The starting design was a nanobody set against a DUF2508 domain-containing protein, with all three CDR loops and part of its framework touching the target.

Target: MLQTPSKTTRTLLSPRIPRDNEHERYHPELEEELKECLFCLRRNAMMFDLEVDSDLIEQRIYERQALLCRYRYLLARARELGLHTILKKYQPIG

Starting design: EVQLVESGGGLVQAGGSLRLSCVASGIDIRNSLLAWYRQPPGNERDWVATIYGPLTDYADSVKGRFTVSRDNAKNTLYLQMNSLEPEDTATYYCWDEFDGIWGQGTLVTVSS

Co-folded model of the target and the binder:
């Protein structure tokens, strides 16, 4: 059975439009930003185990909140772009 | 090497409760980003709940009925499932977001 591909094909002056699902699924900039954000969240989590000073612990709390704000922003962009593969892979936090 | 092993699944009557466990090795779960997912028969794997440090979040379909928690001394993640419905029937998996690792899953069947 043939699955109808999700394809946006347009006749343009310079038509380099790949199949719709290939182009929409391949957003390396956004997925790279999500990966970088998660890497920073992981590093922040490891630093909680190392911090003993109350001011430095508070710093890690604020850093975590800032990173979570960015993570939510990136997920909102993925929703706007209809990137369902990314949305299945990267789930909400808090 | 990170490993996640789920247990606690089984057959339960609608309205009942069940607690799932996910024992982790190779990581310290205290500040890990961990999640529960479920895959109903013949369907895609769906997100259920996330725990990250003190923060938790839940899918709308389970909010108020399911609780994710952890026991740091046992390096174990839990999912307490209350007021179970037949629609909760699925294989439940734990997921380690930072390492990209799934457990093998534990089957939960809710009968009416």
């Amino acid at each position: 059975m043939l699955q109808t591909p999700s394809k946006t094909t347009r006749t343009l002056l310079s038509p380099r439009i790949p199949r719709d699902n290939e182009h929409e699924r391949y957003h390396p900039e956004l997925e790279e930003e999500l990966k970088e954000c998660l890497f920073c969240l992981r590093r922040n989590a490891m630093m909680f185990d190392l911090e003993v000073d109350s001011d430095l612990i508070e710093q890690r709390i604020y850093e975590r909140q800032a990173l979570l704000c960015r993570y939510r922003y990136l997920l909102a962009r993925a929703r706007e772009l209809g990137l369902h593969t990314i949305l299945k892979k990267y789930q909400p936090i808090g | 090497e990170v490993q996640l092993v789920e247990s606690g699944g089984g057959l339960v009557q609608a309205g009942g409760s069940l607690r799932l466990s996910c024992v982790a090795s190779g990581i310290d779960i205290r500040n890990s980003l961990l999640a529960w997912y479920r895959q109903p028969p013949g369907n895609e794997r769906d997100w259920v709940a996330t725990i990250y440090g003190p923060l938790t979040d839940y899918a709308d379909s389970v909010k108020g009925r399911f609780t994710v928690s952890r026991d740091n001394a046992k390096n174990t993640l839990y999912l307490q499932m209350n007021s179970l419905e037949p629609e909760d029937t699925a294989t439940y998996y734990c997921w380690d977001e930072f390492d990209g690792i799934w457990g093998q899953g534990t089957l939960v069947t809710v009968s009416s």

Numbering is sequential along each chain, not by an antibody scheme. In CDR1, Arg30 and Asn31 met target Asp49, and Leu33 lay against target Ile93. Tyr52 of CDR2 rested among the target's helices, Phe98 and Asp99 of CDR3 flanked target Arg42, and framework Tyr37 touched target Gln91. Nothing was measured experimentally; all structures and binding effects are computational predictions. Each candidate was made from, and compared with, the best design so far, called the incumbent.

## Candidate 1

L33V shortened the leucine against target Ile93, and D99G removed the salt bridge to target Arg42. Owing to these changes, the modelled complex weakened greatly. No reliable pose emerged, and either the lost reach or the lost charge could have been responsible.

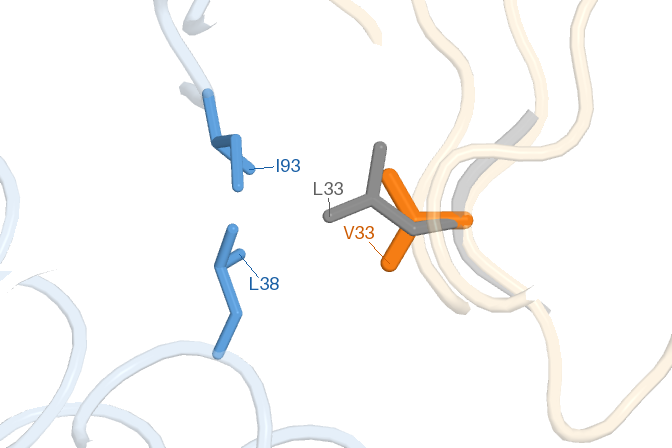
L33V near target Leu38 and Ile93, overlaid on the earlier pose, with the old side chain gray, the new one orange and target residues blue. Each close-up shows one of several predicted models, with close polar atoms joined by dashes; the discussion ignores those that don't recur across predictions.

## Candidate 2

In CDR2, T50M replaced a threonine without steady contacts. Y52L replaced a ring that packed on target Leu41, Ala45 and Arg64 and hydrogen-bonded to the Leu41 backbone. With both engineered in, the target was predicted to find an essentially unchanged partner, and the incumbent stayed. Met50 reached target Leu68 and Ile93, while Leu52 held Arg64 through packing and a backbone hydrogen bond, perhaps offsetting the lost ring.

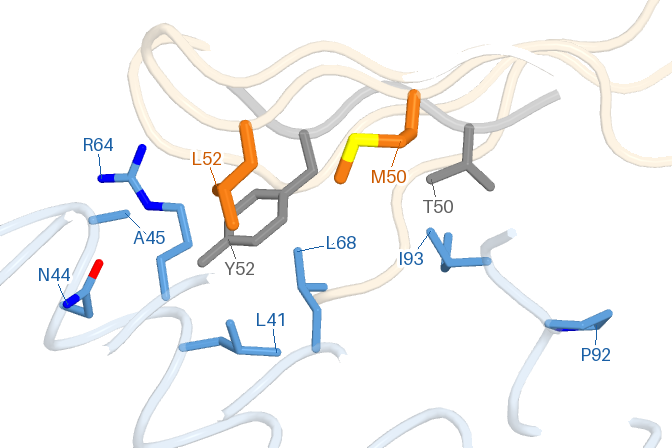
Y52L and T50M with target Leu41, Arg64, Leu68 and Ile93.

## Candidate 3

R30N and N31I replaced both CDR1 partners of target Asp49, and Y52Q replaced the ring beside target Leu41. In this variant, predicted recognition was far poorer than in the incumbent. No dependable pose was found. Leaving Asp49 without its polar partners while losing aromatic packing may have been too costly.

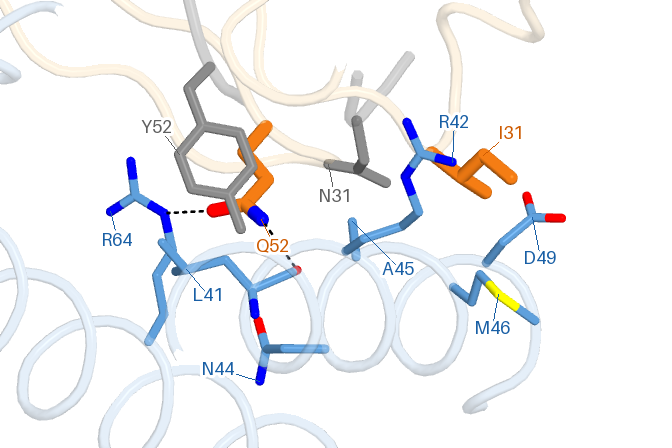
Y52Q and N31I with target Leu41, Ala45, Asp49 and Arg64.

## Candidate 4

R30N removed the salt bridge to target Asp49, N31Y replaced its hydrogen-bond partner, and D57N neutralized a CDR2 residue grazing target Gly94. The computed complex held about as well as before, and the changes were not kept. Asn30 made no lasting contact, but Tyr31 packed on target Ala45, Phe48 and Asp49, and Asn57 hydrogen-bonded to the Gly94 backbone. The Arg30 bridge thus seemed dispensable, at least with these additions.

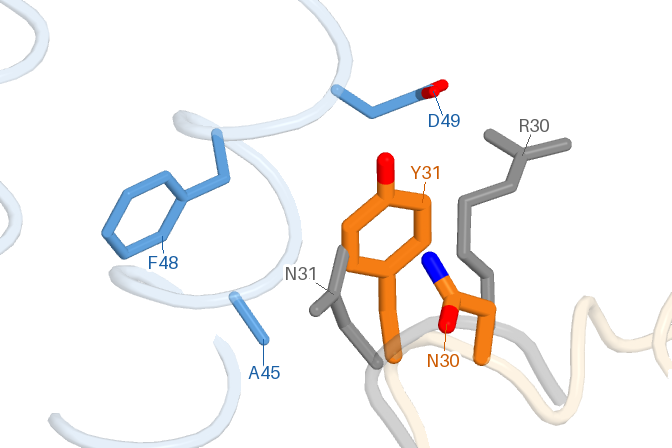
N31Y and R30N with target Ala45, Phe48 and Asp49.

## Candidate 5

T56H altered a CDR2 residue without steady contacts, and F98M replaced the ring on target Leu41 and Arg42. The target was predicted to find this a much looser partner. The pose was unresolved, but flexible methionine may have been a poor substitute for a flat, rigid ring.

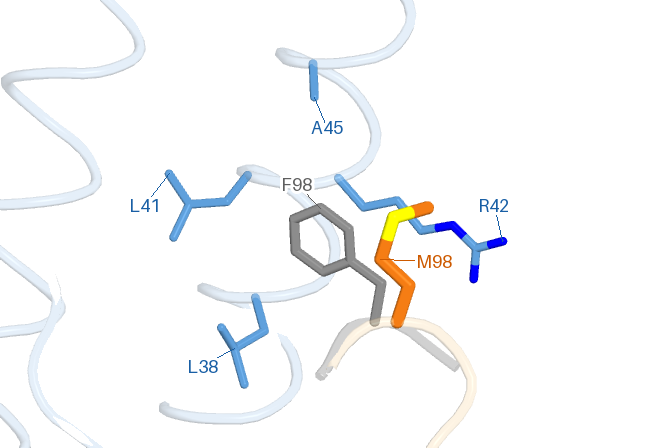
F98M overlaid on the earlier pose, near target Leu38, Leu41 and Arg42.

## Candidate 6

Y52Q and F98H replaced both rings touching target Leu41, while D57H altered the residue near target Gly94. Predicted recognition fell far below the incumbent's. No trustworthy pose remained, plausibly because two more polar side chains now faced a hydrophobic patch.

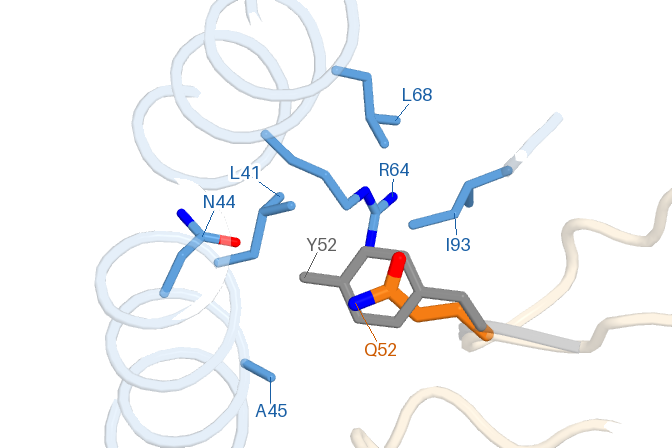
Y52Q overlaid on the earlier pose, near target Leu41, Ala45 and Arg64.

## Candidate 7

N31F replaced the asparagine touching target Ala45 and Asp49, and L33R put a charge where leucine met target Ile93. Owing to the pair, the modelled complex weakened sharply and had no clear pose. Since a ring at position 31 had been tolerated in candidate 4, arginine in a hydrophobic site was the likelier cause.

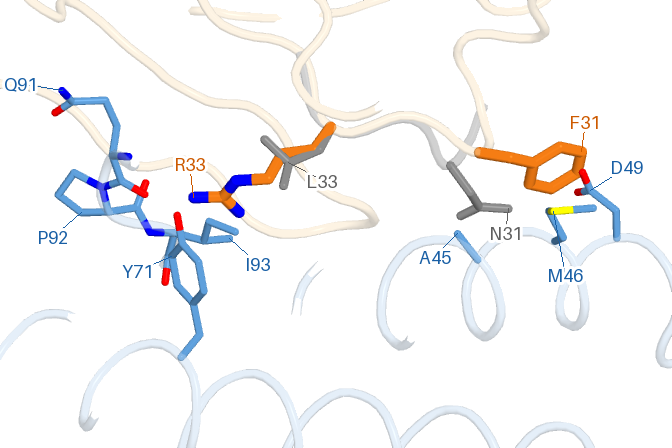
N31F and L33R overlaid on the earlier pose, near target Ala45, Asp49 and Ile93.

## Candidate 8

In CDR2, P54L replaced a proline without steady contacts, and D57A trimmed the aspartate skimming target Gly94. The target was expected to find this a far looser partner. No reliable pose emerged, and the sparse original contacts do not explain the loss.

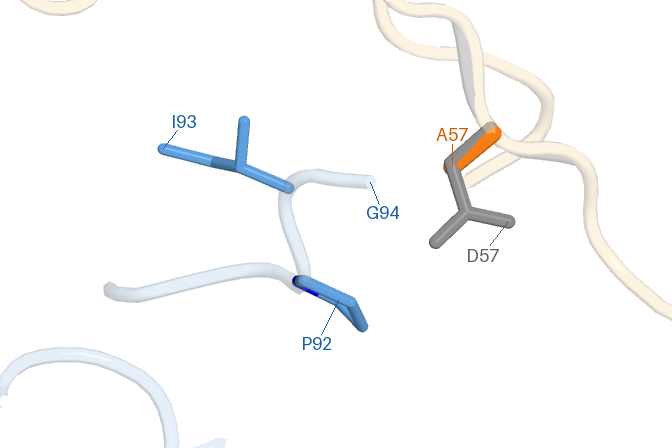
D57A overlaid on the earlier pose, near target Pro92, Ile93 and Gly94.

## Candidate 9

P54D in CDR2 and G100F in CDR3 replaced residues that had no steady hold on the target. Predicted recognition improved, and this variant became the incumbent. Phe100 packed on target Leu38, Lys89 and Tyr90, and Phe98 also reached Leu38, whereas Asp54 only brushed target Arg64. The new ring probably contributed by covering unused surface, although neither change was tested alone.

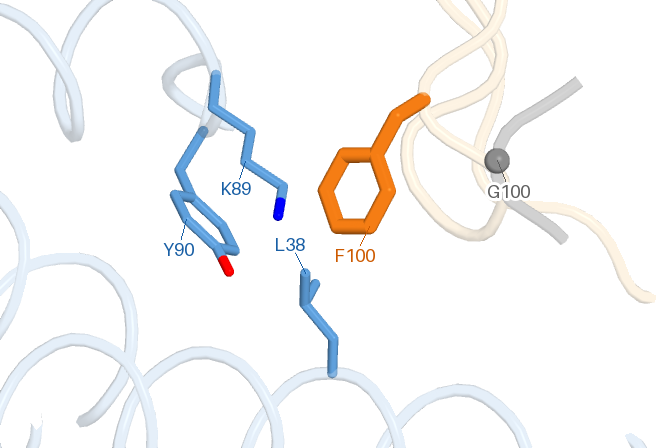
G100F with target Leu38, Lys89 and Tyr90.

## Candidate 10

N31R replaced the asparagine touching target Ala45, Met46 and Asp49. Y52L removed the ring among target Leu41, Ala45, Arg64 and Leu68, and D57E lengthened the acid near target Gly94. Owing to these changes, the modelled complex strengthened, and all three were carried forward.

Arg31 packed on target Met46 and formed a salt bridge with Asp49, a pairing suited to its long stem and charged tip. Leu52 again held target Arg64, while Glu57 grazed target Ile93 and framework Trp47 packed against it. The new bridge was a plausible contributor, but the credit could not be divided.

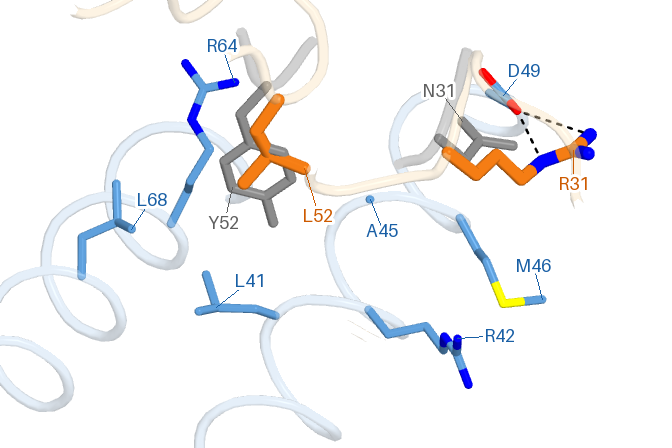
Y52L and N31R with target Met46, Asp49 and Arg64.

## Candidate 11

L55Q replaced a CDR2 leucine on target Leu68, and W95Q replaced a CDR3 tryptophan on target Gln91. The target was predicted to find this a much looser partner. Gln55 still touched Leu68, but Gln95 lost contact and the pose shifted. Binder Tyr37 lost its hydrogen bond to the target Pro92 backbone, and Trp47 left target Ile93 and Gly94, suggesting that Trp95 had helped seat the target's tail against the framework.

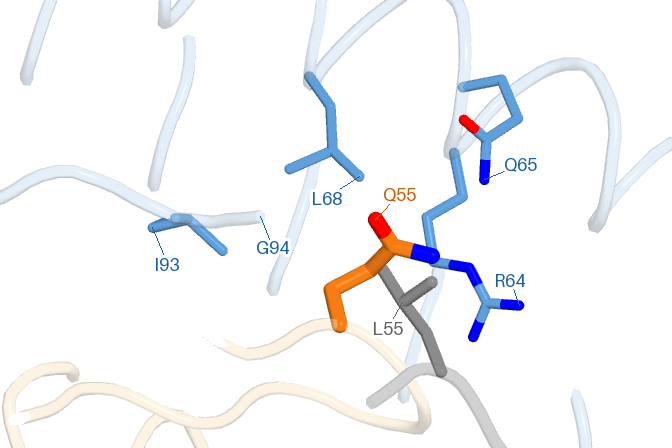
L55Q with target Arg64, Gln65 and Leu68.

## Candidate 12

R31N undid the bridge to target Asp49, T50W enlarged a residue grazing target Ile93, and F98E replaced the ring on target Leu38, Leu41 and Arg42. Predicted recognition was far poorer than in the incumbent. With no credible pose, the cause stayed uncertain, though a carboxylate would suit the leucines badly and tryptophan might crowd the tail.

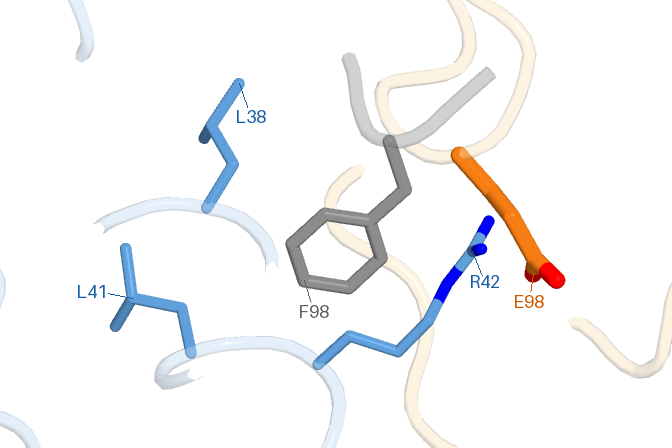
F98E overlaid on the earlier pose, near target Leu38, Leu41 and Arg42.

## Candidate 13

W95N removed the ring on target Gln91, and F98Y added a hydroxyl to the ring on target Leu38, Leu41 and Arg42. The computed complex weakened greatly and had no settled pose. Losing Trp95 could have sufficed, in keeping with candidate 11, so the hydroxyl's effect remained unknown.

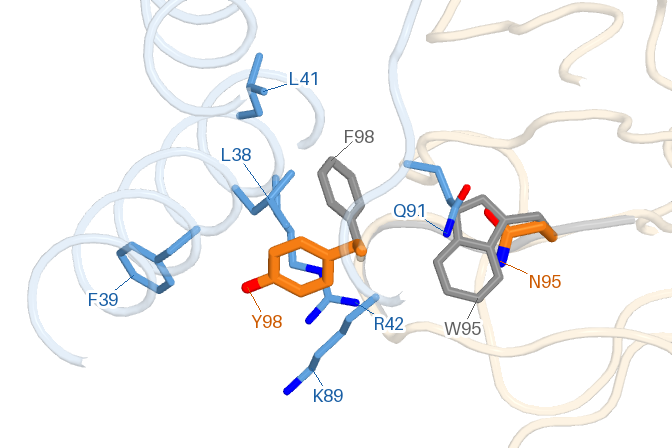
F98Y and W95N overlaid on the earlier pose, near target Leu41, Arg42 and Gln91.

## Candidate 14

L33F enlarged a leucine that now only grazed target Leu38 and Ile93. E97G removed a CDR3 glutamate that packed on target Tyr71 and Gln91, hydrogen-bonding to the former and to the latter's backbone. With both engineered in, the target was predicted to find a tighter partner, and this became the incumbent.

Phe33 packed on target Leu38, Tyr71 and Ile93, while Gly97 just brushed Leu38. Binder Leu52 also gained target Leu68, and Leu55 gained target Arg64. The glycine may have made room for the ring, trading polar bonds for better hydrophobic packing.

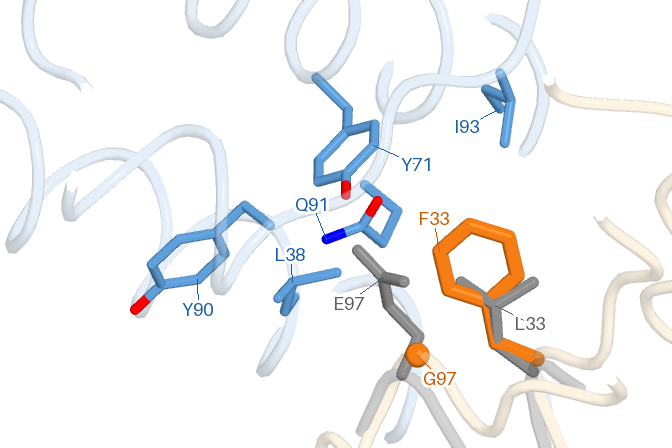
E97G and L33F with target Leu38, Tyr71, Gln91 and Ile93.

## Candidate 15

L55I altered the leucine on target Arg64 and Gln65, G97I enlarged the glycine near target Leu38, and F100G removed the ring on target Leu38, Lys89 and Tyr90. Predicted recognition dropped far below the incumbent's. Ile55 added target Leu68 and Ile97 met target Pro92, but Gly100 held nothing, Phe33 lost target Ile93, and Leu52 lost its hydrogen bond to Arg64. The missing ring and renewed bulk at position 97 may both have mattered.

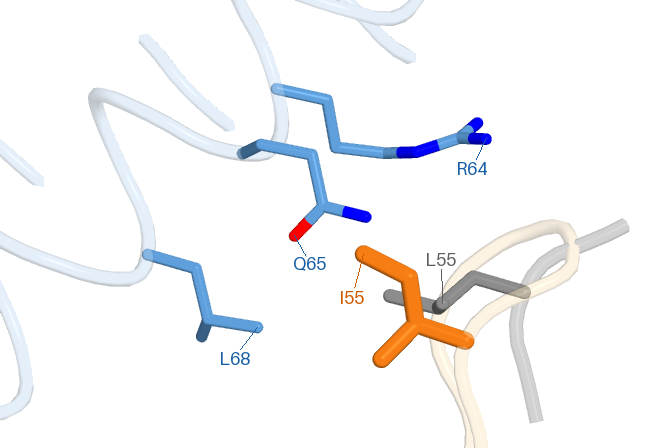
L55I with target Arg64, Gln65 and Leu68.

## Candidate 16

D28T altered a CDR1 residue without steady contacts, while L55I and F100G again replaced the leucine on target Arg64 and Gln65 and the ring on target Leu38, Lys89 and Tyr90. Owing to these changes, the modelled complex weakened greatly. Thr28 and Gly100 made no lasting contact, Ile55 moved to target Leu68, and the shifted pose loosened the framework's hold on the tail. Losing Phe100 was a likely cause, though never separated from L55I.

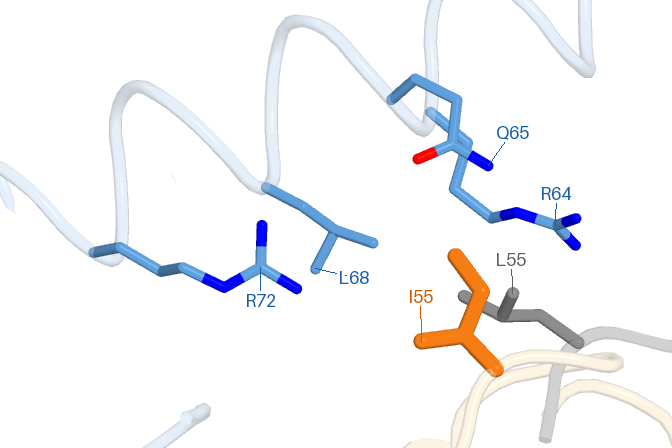
L55I with target Arg64, Gln65, Leu68 and Arg72.

## What the target favored

Candidate 14 was the best overall, combining N31R, L33F, Y52L, P54D, D57E, E97G and G100F. Its predicted binding was far better than the starting design's, with moderate confidence in the interface.

Final design: EVQLVESGGGLVQAGGSLRLSCVASGIDIRRSFLAWYRQPPGNERDWVATILGDLTEYADSVKGRFTVSRDNAKNTLYLQMNSLEPEDTATYYCWDGFDFIWGQGTLVTVSS

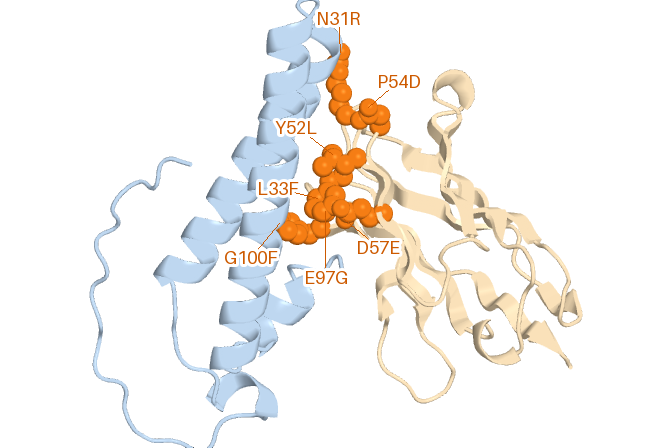
The final complex, with the target pale blue, the binder pale orange and side chains differing from the start as orange spheres.

The predictions favored an aromatic cluster around target Leu38, formed by binder Phe33, Phe98 and Phe100, with glycine at position 97. Binder Tyr37, Trp47, Trp95 and Trp102 held the target's tail from Gln91 to Gly94, while Leu52 and Leu55 covered the helical surface around target Arg64. Complementary charges completed the modelled site: binder Arg31 paired with target Asp49, and binder Asp54, Glu57 and Asp99 with target Arg64, Arg72 and Arg42, respectively.

The predictions argued against shrinking or charging position 33, putting glutamine at 52, replacing Trp95 or Phe98, or removing the side chain at 99 or 100. Because changes always came in groups, these cautions apply most firmly to the combinations tried.